User: The target is a UPF0033 domain-containing protein from Anaerolineaceae. How can a nanobody grip a site made of an exposed strand edge, a neighbouring helix and a mix of greasy and acidic side chains?

Target: MSFDSFDAEQDCLGLSCPMVLLKTRSAMKKLEVAQVLKMVTTDPNAVLDVEAWTSGLGHELLGCEQDGDIFTFFIRKNR

Starting nanobody: DVQLVESGGGLVNPGGSLRLSCAASGRTSTILLTGWFRQAPGKEREFVVAINLYDKTFDAVSLEGRFTISRDNAKNTVYLQINSLRPEDTAVYYCASGKSWIKELVSRPSSYDYWGQGTLVTVSS

Predicted starting complex, target first:
Amino acid sequence: MSFDSFDAEQDCLGLSCPMVLLKTRSAMKKLEVAQVLKMVTTDPNAVLDVEAWTSGLGHELLGCEQDGDIFTFFIRKNR
Amino acid sequence: DVQLVESGGGLVNPGGSLRLSCAASGRTSTILLTGWFRQAPGKEREFVVAINLYDKTFDAVSLEGRFTISRDNAKNTVYLQINSLRPEDTAVYYCASGKSWIKELVSRPSSYDYWGQGTLVTVSS
Repeated sequence: MSFDSFDAEQDCLGLSCPMVLLKTRSAMKKLEVAQVLKMVTTDPNAVLDVEAWTSGLGHELLGCEQDGDIFTFFIRKNR
Repeated sequence: DVQLVESGGGLVNPGGSLRLSCAASGRTSTILLTGWFRQAPGKEREFVVAINLYDKTFDAVSLEGRFTISRDNAKNTVYLQINSLRPEDTAVYYCASGKSWIKELVSRPSSYDYWGQGTLVTVSS
């Protein structure tokens, strides 16, 4: 799987938790199983929570990229 | 900038074990992935194992689980435990770190932004 191949994007730049996770959950609900969401955020607290949150909902965190203060997450819907 | 220093290499007997250390310094908060690679004389650098910021590990399948990675966040240090050593494990072992991790790409050297100078492991015959 390539991170050039995502199915939806959720822009969370400038937002803080819990809004980052709430918007990410809403975007994931719109996906079909096996589809991938690209989510971008500047909130370092979201970084701490994203793996646990995605795992708890039965999804998979495929990767994370950091460029300065910007974190990009790729999340695959598993159910 | 991140600086990585490997240690713990040396001469070991076949069947033995060795633990390598990779101490990170500098802007270590930017590290999302740490991996071990090795390079035997005359060969290309080979992926061994990696660990991401969430302690998820990624192993090279061909190494049969003899290589275990772990992390001590308090010391900014990542370890490589090598068990059941064989003469073909003789190589320079490199620690590397990256500002990204992507499940399918962790075995590629291009996923890593910083590299140590390496530590030599020699398995006697």

Advisor: It has to satisfy backbone hydrogen bonds while covering the nonpolar surface and accommodating the charges. The starting CDR3 pairs with the strand: binder K99, W101 and K103 bond backbone to backbone with target Q66, C64 and L62, respectively. CDR2 meets the helix. Numbering is sequential along each chain, with no antibody scheme. All structures and binding outcomes here are computed, not measured.

User: With that design as the template, how's binding affected by Y54H?

Advisor: Negatively, the prediction says. In CDR2, Y54 hydrogen-bonds to the backbone of target V47 and rests against target E51 and L61, bridging helix and strand. Histidine keeps the bond and the E51 contact but loses L61, probably because its ring is smaller.

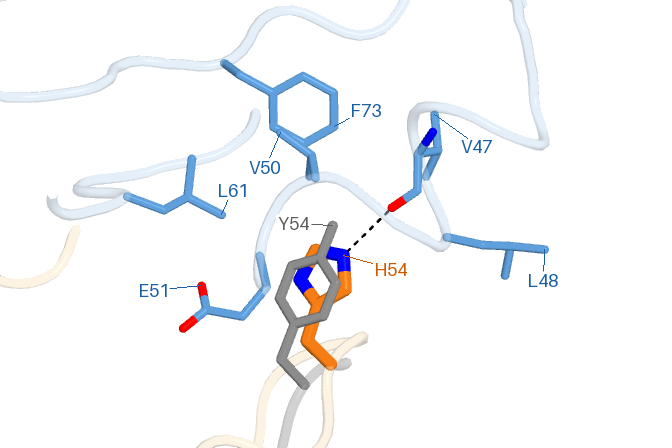
Y54H near target V47, E51 and L61, with the old side chain gray, the new one orange and target residues blue. Dashes in these pictures mark polar contacts in a single prediction; the text counts only contacts that most of the models share.

User: Characterise the effect of S29G on binding.

Advisor: Neutral: predicted binding is essentially unaltered. This CDR1 position only grazes target Q66 as either serine or glycine, so the hydroxyl seems to contribute little. The template keeps S29.

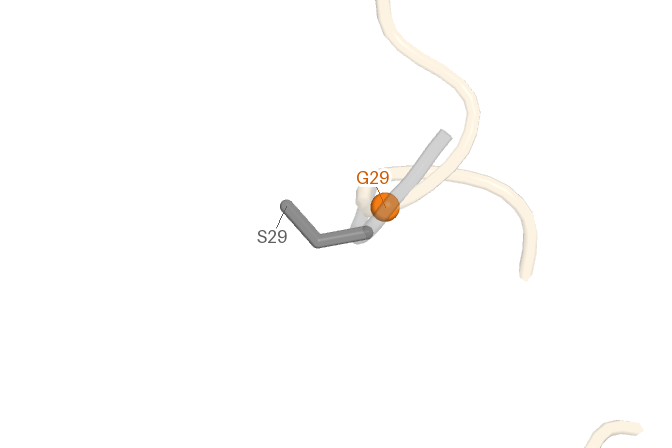
S29G, with no target residue close enough to draw.

User: Does the E104D mutant still hold onto the target as well as before?

Advisor: Yes, about as well in the model. Neither acid makes a lasting target contact from this CDR3 position. Binder K103 gains packing against target E60 and L62, but without a clear benefit, so E104 stays.

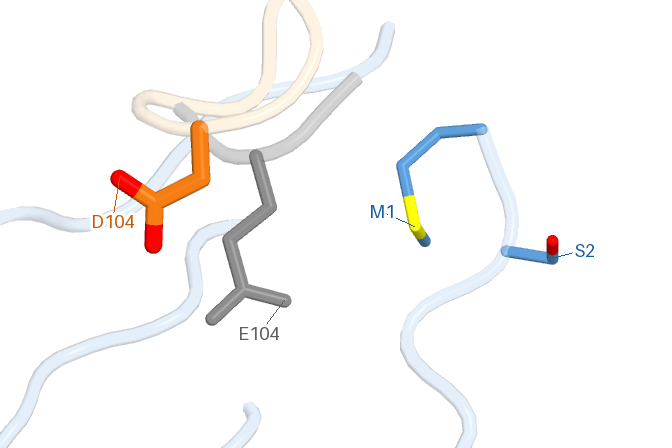
E104D beside target M1 and S2.

User: Can I order Y54V without worrying about losing binding?

Advisor: No, predicted binding drops sharply. Valine has neither the reach nor the hydroxyl that tyrosine brings to target V47, E51 and L61. The mutant has no reliably placed complex, so its contacts can't be described.

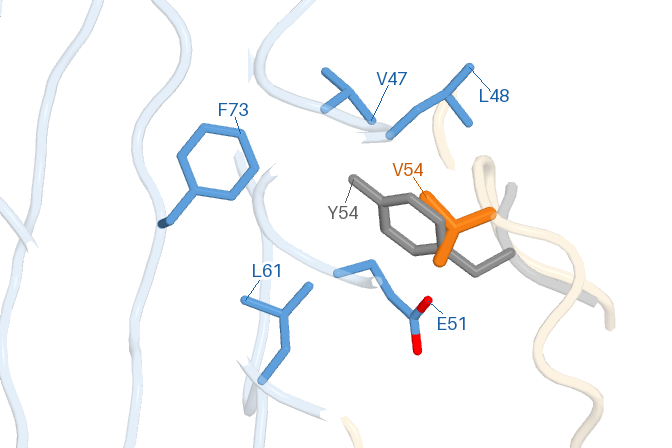
Y54V with target V47, E51 and L61.

User: How's binding affected by S100H together with K103R?

Advisor: Negatively, as modelled. In CDR3, H100 keeps serine's contact with target E65 and adds target M1. R103, like lysine, forms a salt bridge with target E60, bonds to the L62 backbone and sits near the like-charged R76. These contacts don't explain the drop, and neither change can be blamed alone.

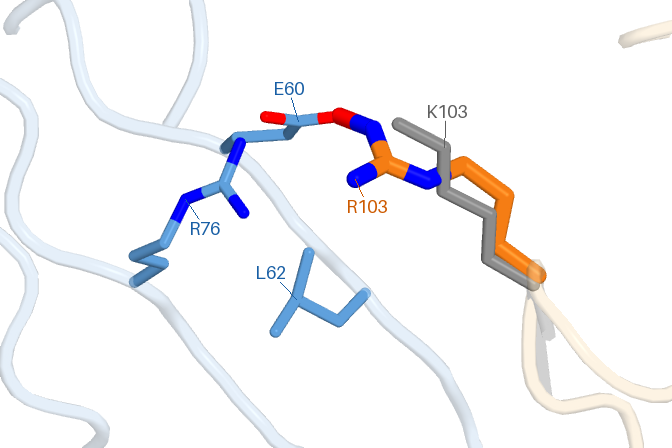
K103R among target E60, L62 and R76.

User: Characterise the effect of Y54M.

Advisor: Strongly unfavourable: predicted binding suffers badly, and the binder's placement is too uncertain to read. Methionine is long and greasy, but lacks a flat ring and a hydroxyl. Hydrophobicity alone apparently can't replace tyrosine's contacts with target V47, E51 and L61.

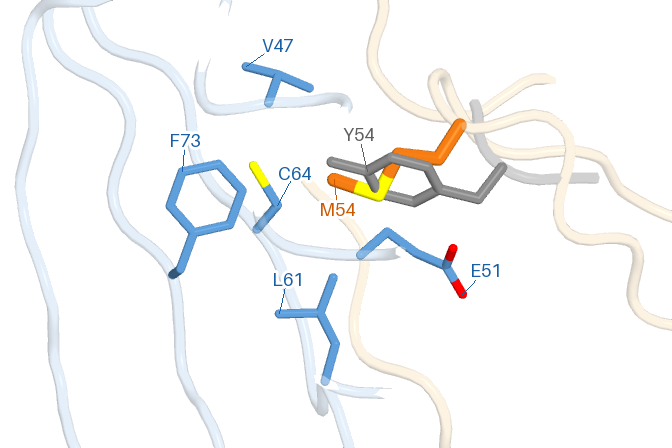
Y54M near target V47, E51, L61 and F73.

User: Does the mutant with K56R and I102L hold on as well as the template?

Advisor: Yes, and it's predicted to hold even better. In CDR2, K56 has no stable contact, whereas R56 forms a salt bridge with target E60 and a hydrogen bond to the L61 backbone, as suits a group with several donors. In CDR3, I102 touches only target F3, while leucine also covers M1 and S2. Either change could be responsible, and both enter the template.

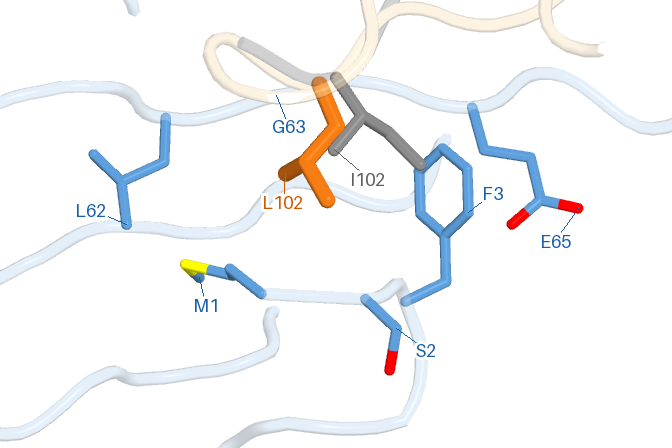
I102L against target M1, S2 and F3.

User: Can I order L102R without worrying about losing binding?

Advisor: No, binding is expected to drop. Arginine hydrogen-bonds to the backbone of target F3 and lies against F3 and F74, but gives up leucine's contacts with M1 and S2. A charged group may also be poorly suited to these aromatic surroundings.

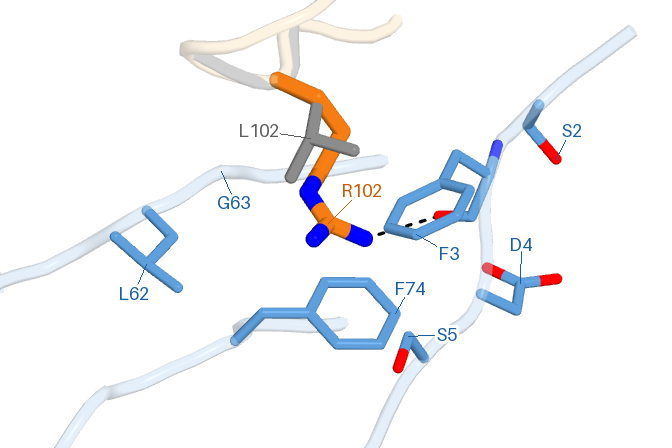
L102R near target S2, F3 and F74.

User: How's binding affected by S100R?

Advisor: Positively, by prediction, so R100 joins the template. Like serine here, it touches target F3 and E65, and binder L105 now settles against F3 too. That extra packing may help, as may a positive charge beside the acidic E65.

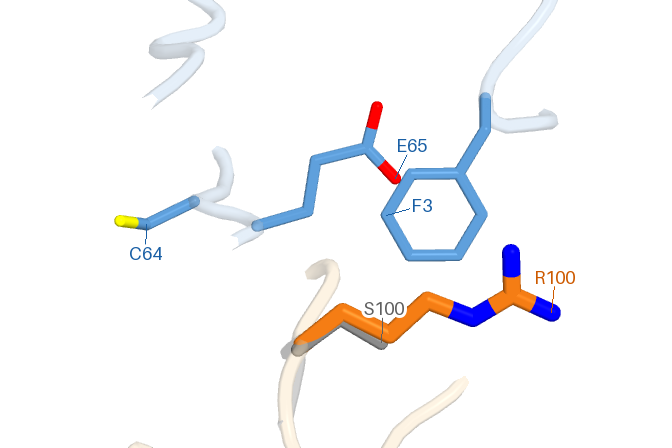
S100R beside target F3, C64 and E65.

User: Characterise the effect of K99R.

Advisor: Neutral: computed binding barely moves. Both residues bond to target Q66 backbone to backbone, which a swap between long basic side chains needn't disturb. K99 remains.

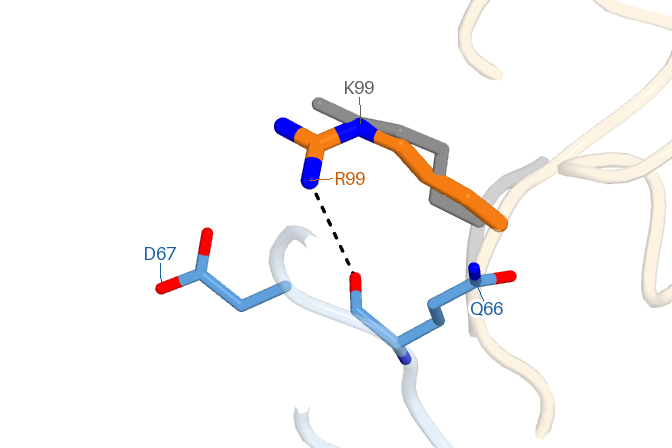
K99R next to target Q66 and D67.

User: On this template, does Y54V hold on as well as tyrosine does?

Advisor: No, it's predicted to hold far less well. Valine touches target E51 but loses the V47 hydrogen bond and the L61 contact, and binder L105 leaves target F3. The gains elsewhere evidently don't make tyrosine dispensable.

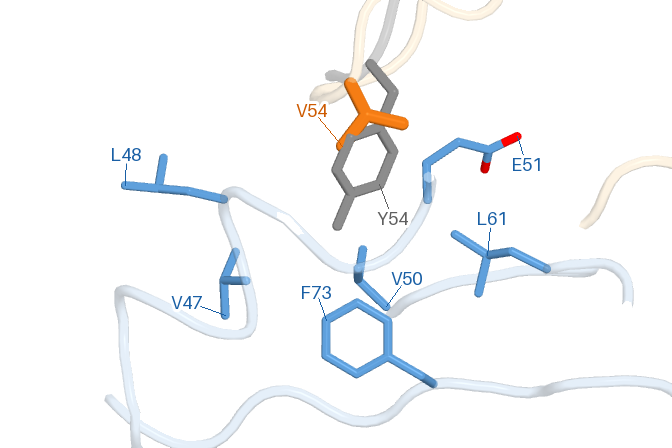
Y54V in the updated template, with target V47, E51 and L61.

User: Can I order L102F without worrying about losing binding?

Advisor: No, binding likely falls, going by the model. Leucine here contacts target M1, S2, F3, L62 and F74. Phenylalanine keeps only F3 and F74, adding G63 and E65. Binder R56 and E104 also lose hydrogen bonds to the backbones of target L61 and M1, respectively, and binder R100 comes off target F3. The bulkier ring seems to unsettle its surroundings.

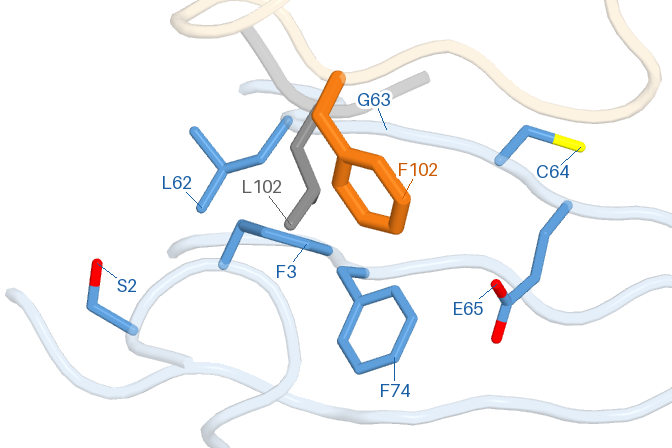
L102F among target F3, G63, E65 and F74.

User: How's binding affected by L53N?

Advisor: Positively in the prediction, and N53 is carried forward. In CDR2, leucine just brushes target V47, and asparagine just brushes target C64. Such faint contacts don't account for the gain.

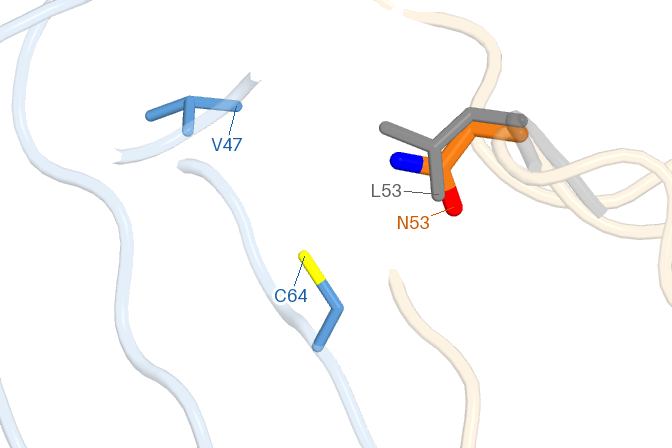
L53N near target V47 and C64.

User: Characterise the effect of L102I.

Advisor: Unfavourable: modelled binding suffers. Isoleucine keeps target S2 and F3 but loses M1 and F74. Also gone are binder R100's salt bridge to target E65, binder E104's bond to target M1 and binder L105's contact with target F3. This reversal isolates leucine's benefit, at least in this template. The two residues are isomers, so shape is the likely cause: isoleucine branches closer to the backbone.

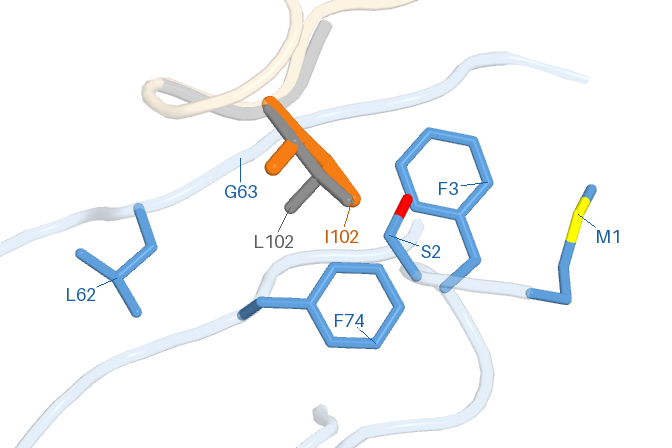
L102I with target M1, S2, F3 and F74.

User: Does the S29D mutant still hold on as well as before?

Advisor: Yes, about as well, according to the prediction. Aspartate skims target Q66 just as serine does, so the added charge seems too peripheral to matter. S29 stays.

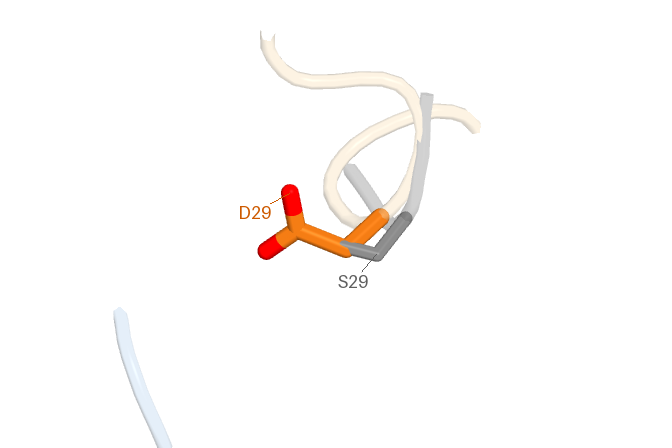
S29D, with no target residue near enough to show.

User: Can I order Y54E without worrying about losing binding?

Advisor: No, a large drop is predicted. Glutamate contacts target L48, D49 and E51 and bonds to the backbones of V50 and E51, while binder N52 and R56 also engage target E51. But tyrosine's links to target V47 and L61 vanish, as does binder L105's contact with target F3. New polar contacts apparently can't replace the ring, and placing an acid among acids may add a cost.

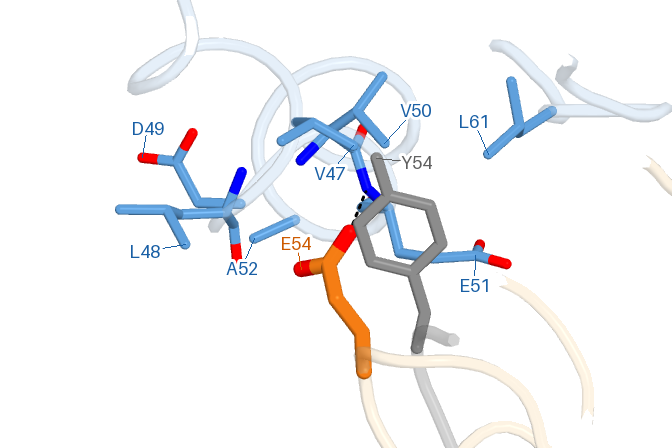
Y54E by target L48, D49, V50 and E51.

User: How's binding affected by T30A together with Y54K?

Advisor: Very negatively, as computed. Position 30 in CDR1 hardly meets target Q66 before or after. K54 only skims target V47, L48 and E51, losing tyrosine's hydrogen bond and packing, and a new salt bridge from binder R56 to target E51 doesn't compensate. Y54K is the likelier cause, given the other substitutions there, though it isn't isolated.

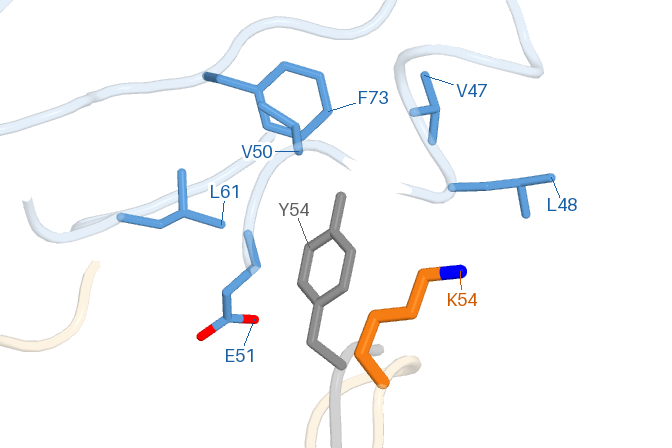
Y54K near target V47, L48, E51 and L61.

User: Which design comes out best overall?

Advisor: The template carrying L53N, K56R, S100R and I102L. It's predicted to bind far better than the start, with a confidently modelled interface.

Final nanobody: DVQLVESGGGLVNPGGSLRLSCAASGRTSTILLTGWFRQAPGKEREFVVAINNYDRTFDAVSLEGRFTISRDNAKNTVYLQINSLRPEDTAVYYCASGKRWLKELVSRPSSYDYWGQGTLVTVSS

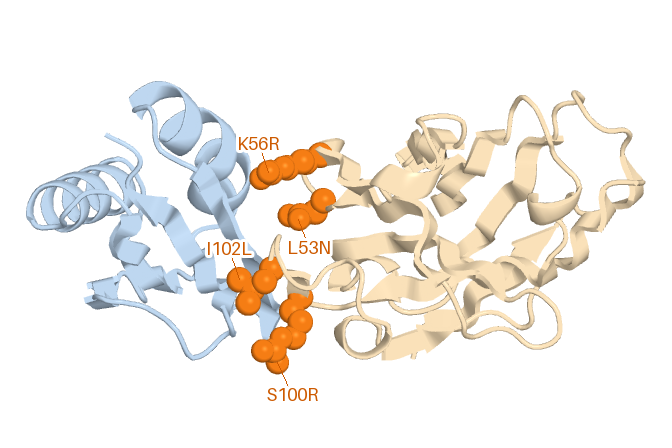
The final complex, with the target pale blue, the binder pale orange and side chains that differ from the start as orange spheres.

User: So what does this target want from a binder?

Advisor: The predictions favor a CDR3 that pairs with the target's strand through the backbones of binder 99, 101 and 103. W101 lies along target L61 to C64, and binder L32 covers target C64 to Q66, though neither is varied here.

At binder 54 they favor tyrosine, whose ring spans target E51 and L61 while it hydrogen-bonds to V47. At 102 they favor leucine, fitted against the target's first three residues and F74. Basic side chains suit the strand's acids: binder R100 pairs with target E65, and binder R56 and K103 with target E60, although R56's own contribution isn't isolated. Asparagine is preferred to leucine at 53 for unclear reasons, while 29, 99 and 104 tolerate the swaps tried.

The predictions argue against replacing Y54, especially with a non-aromatic residue, and against isoleucine, phenylalanine or arginine at 102, where both shape and nonpolar character seem to matter.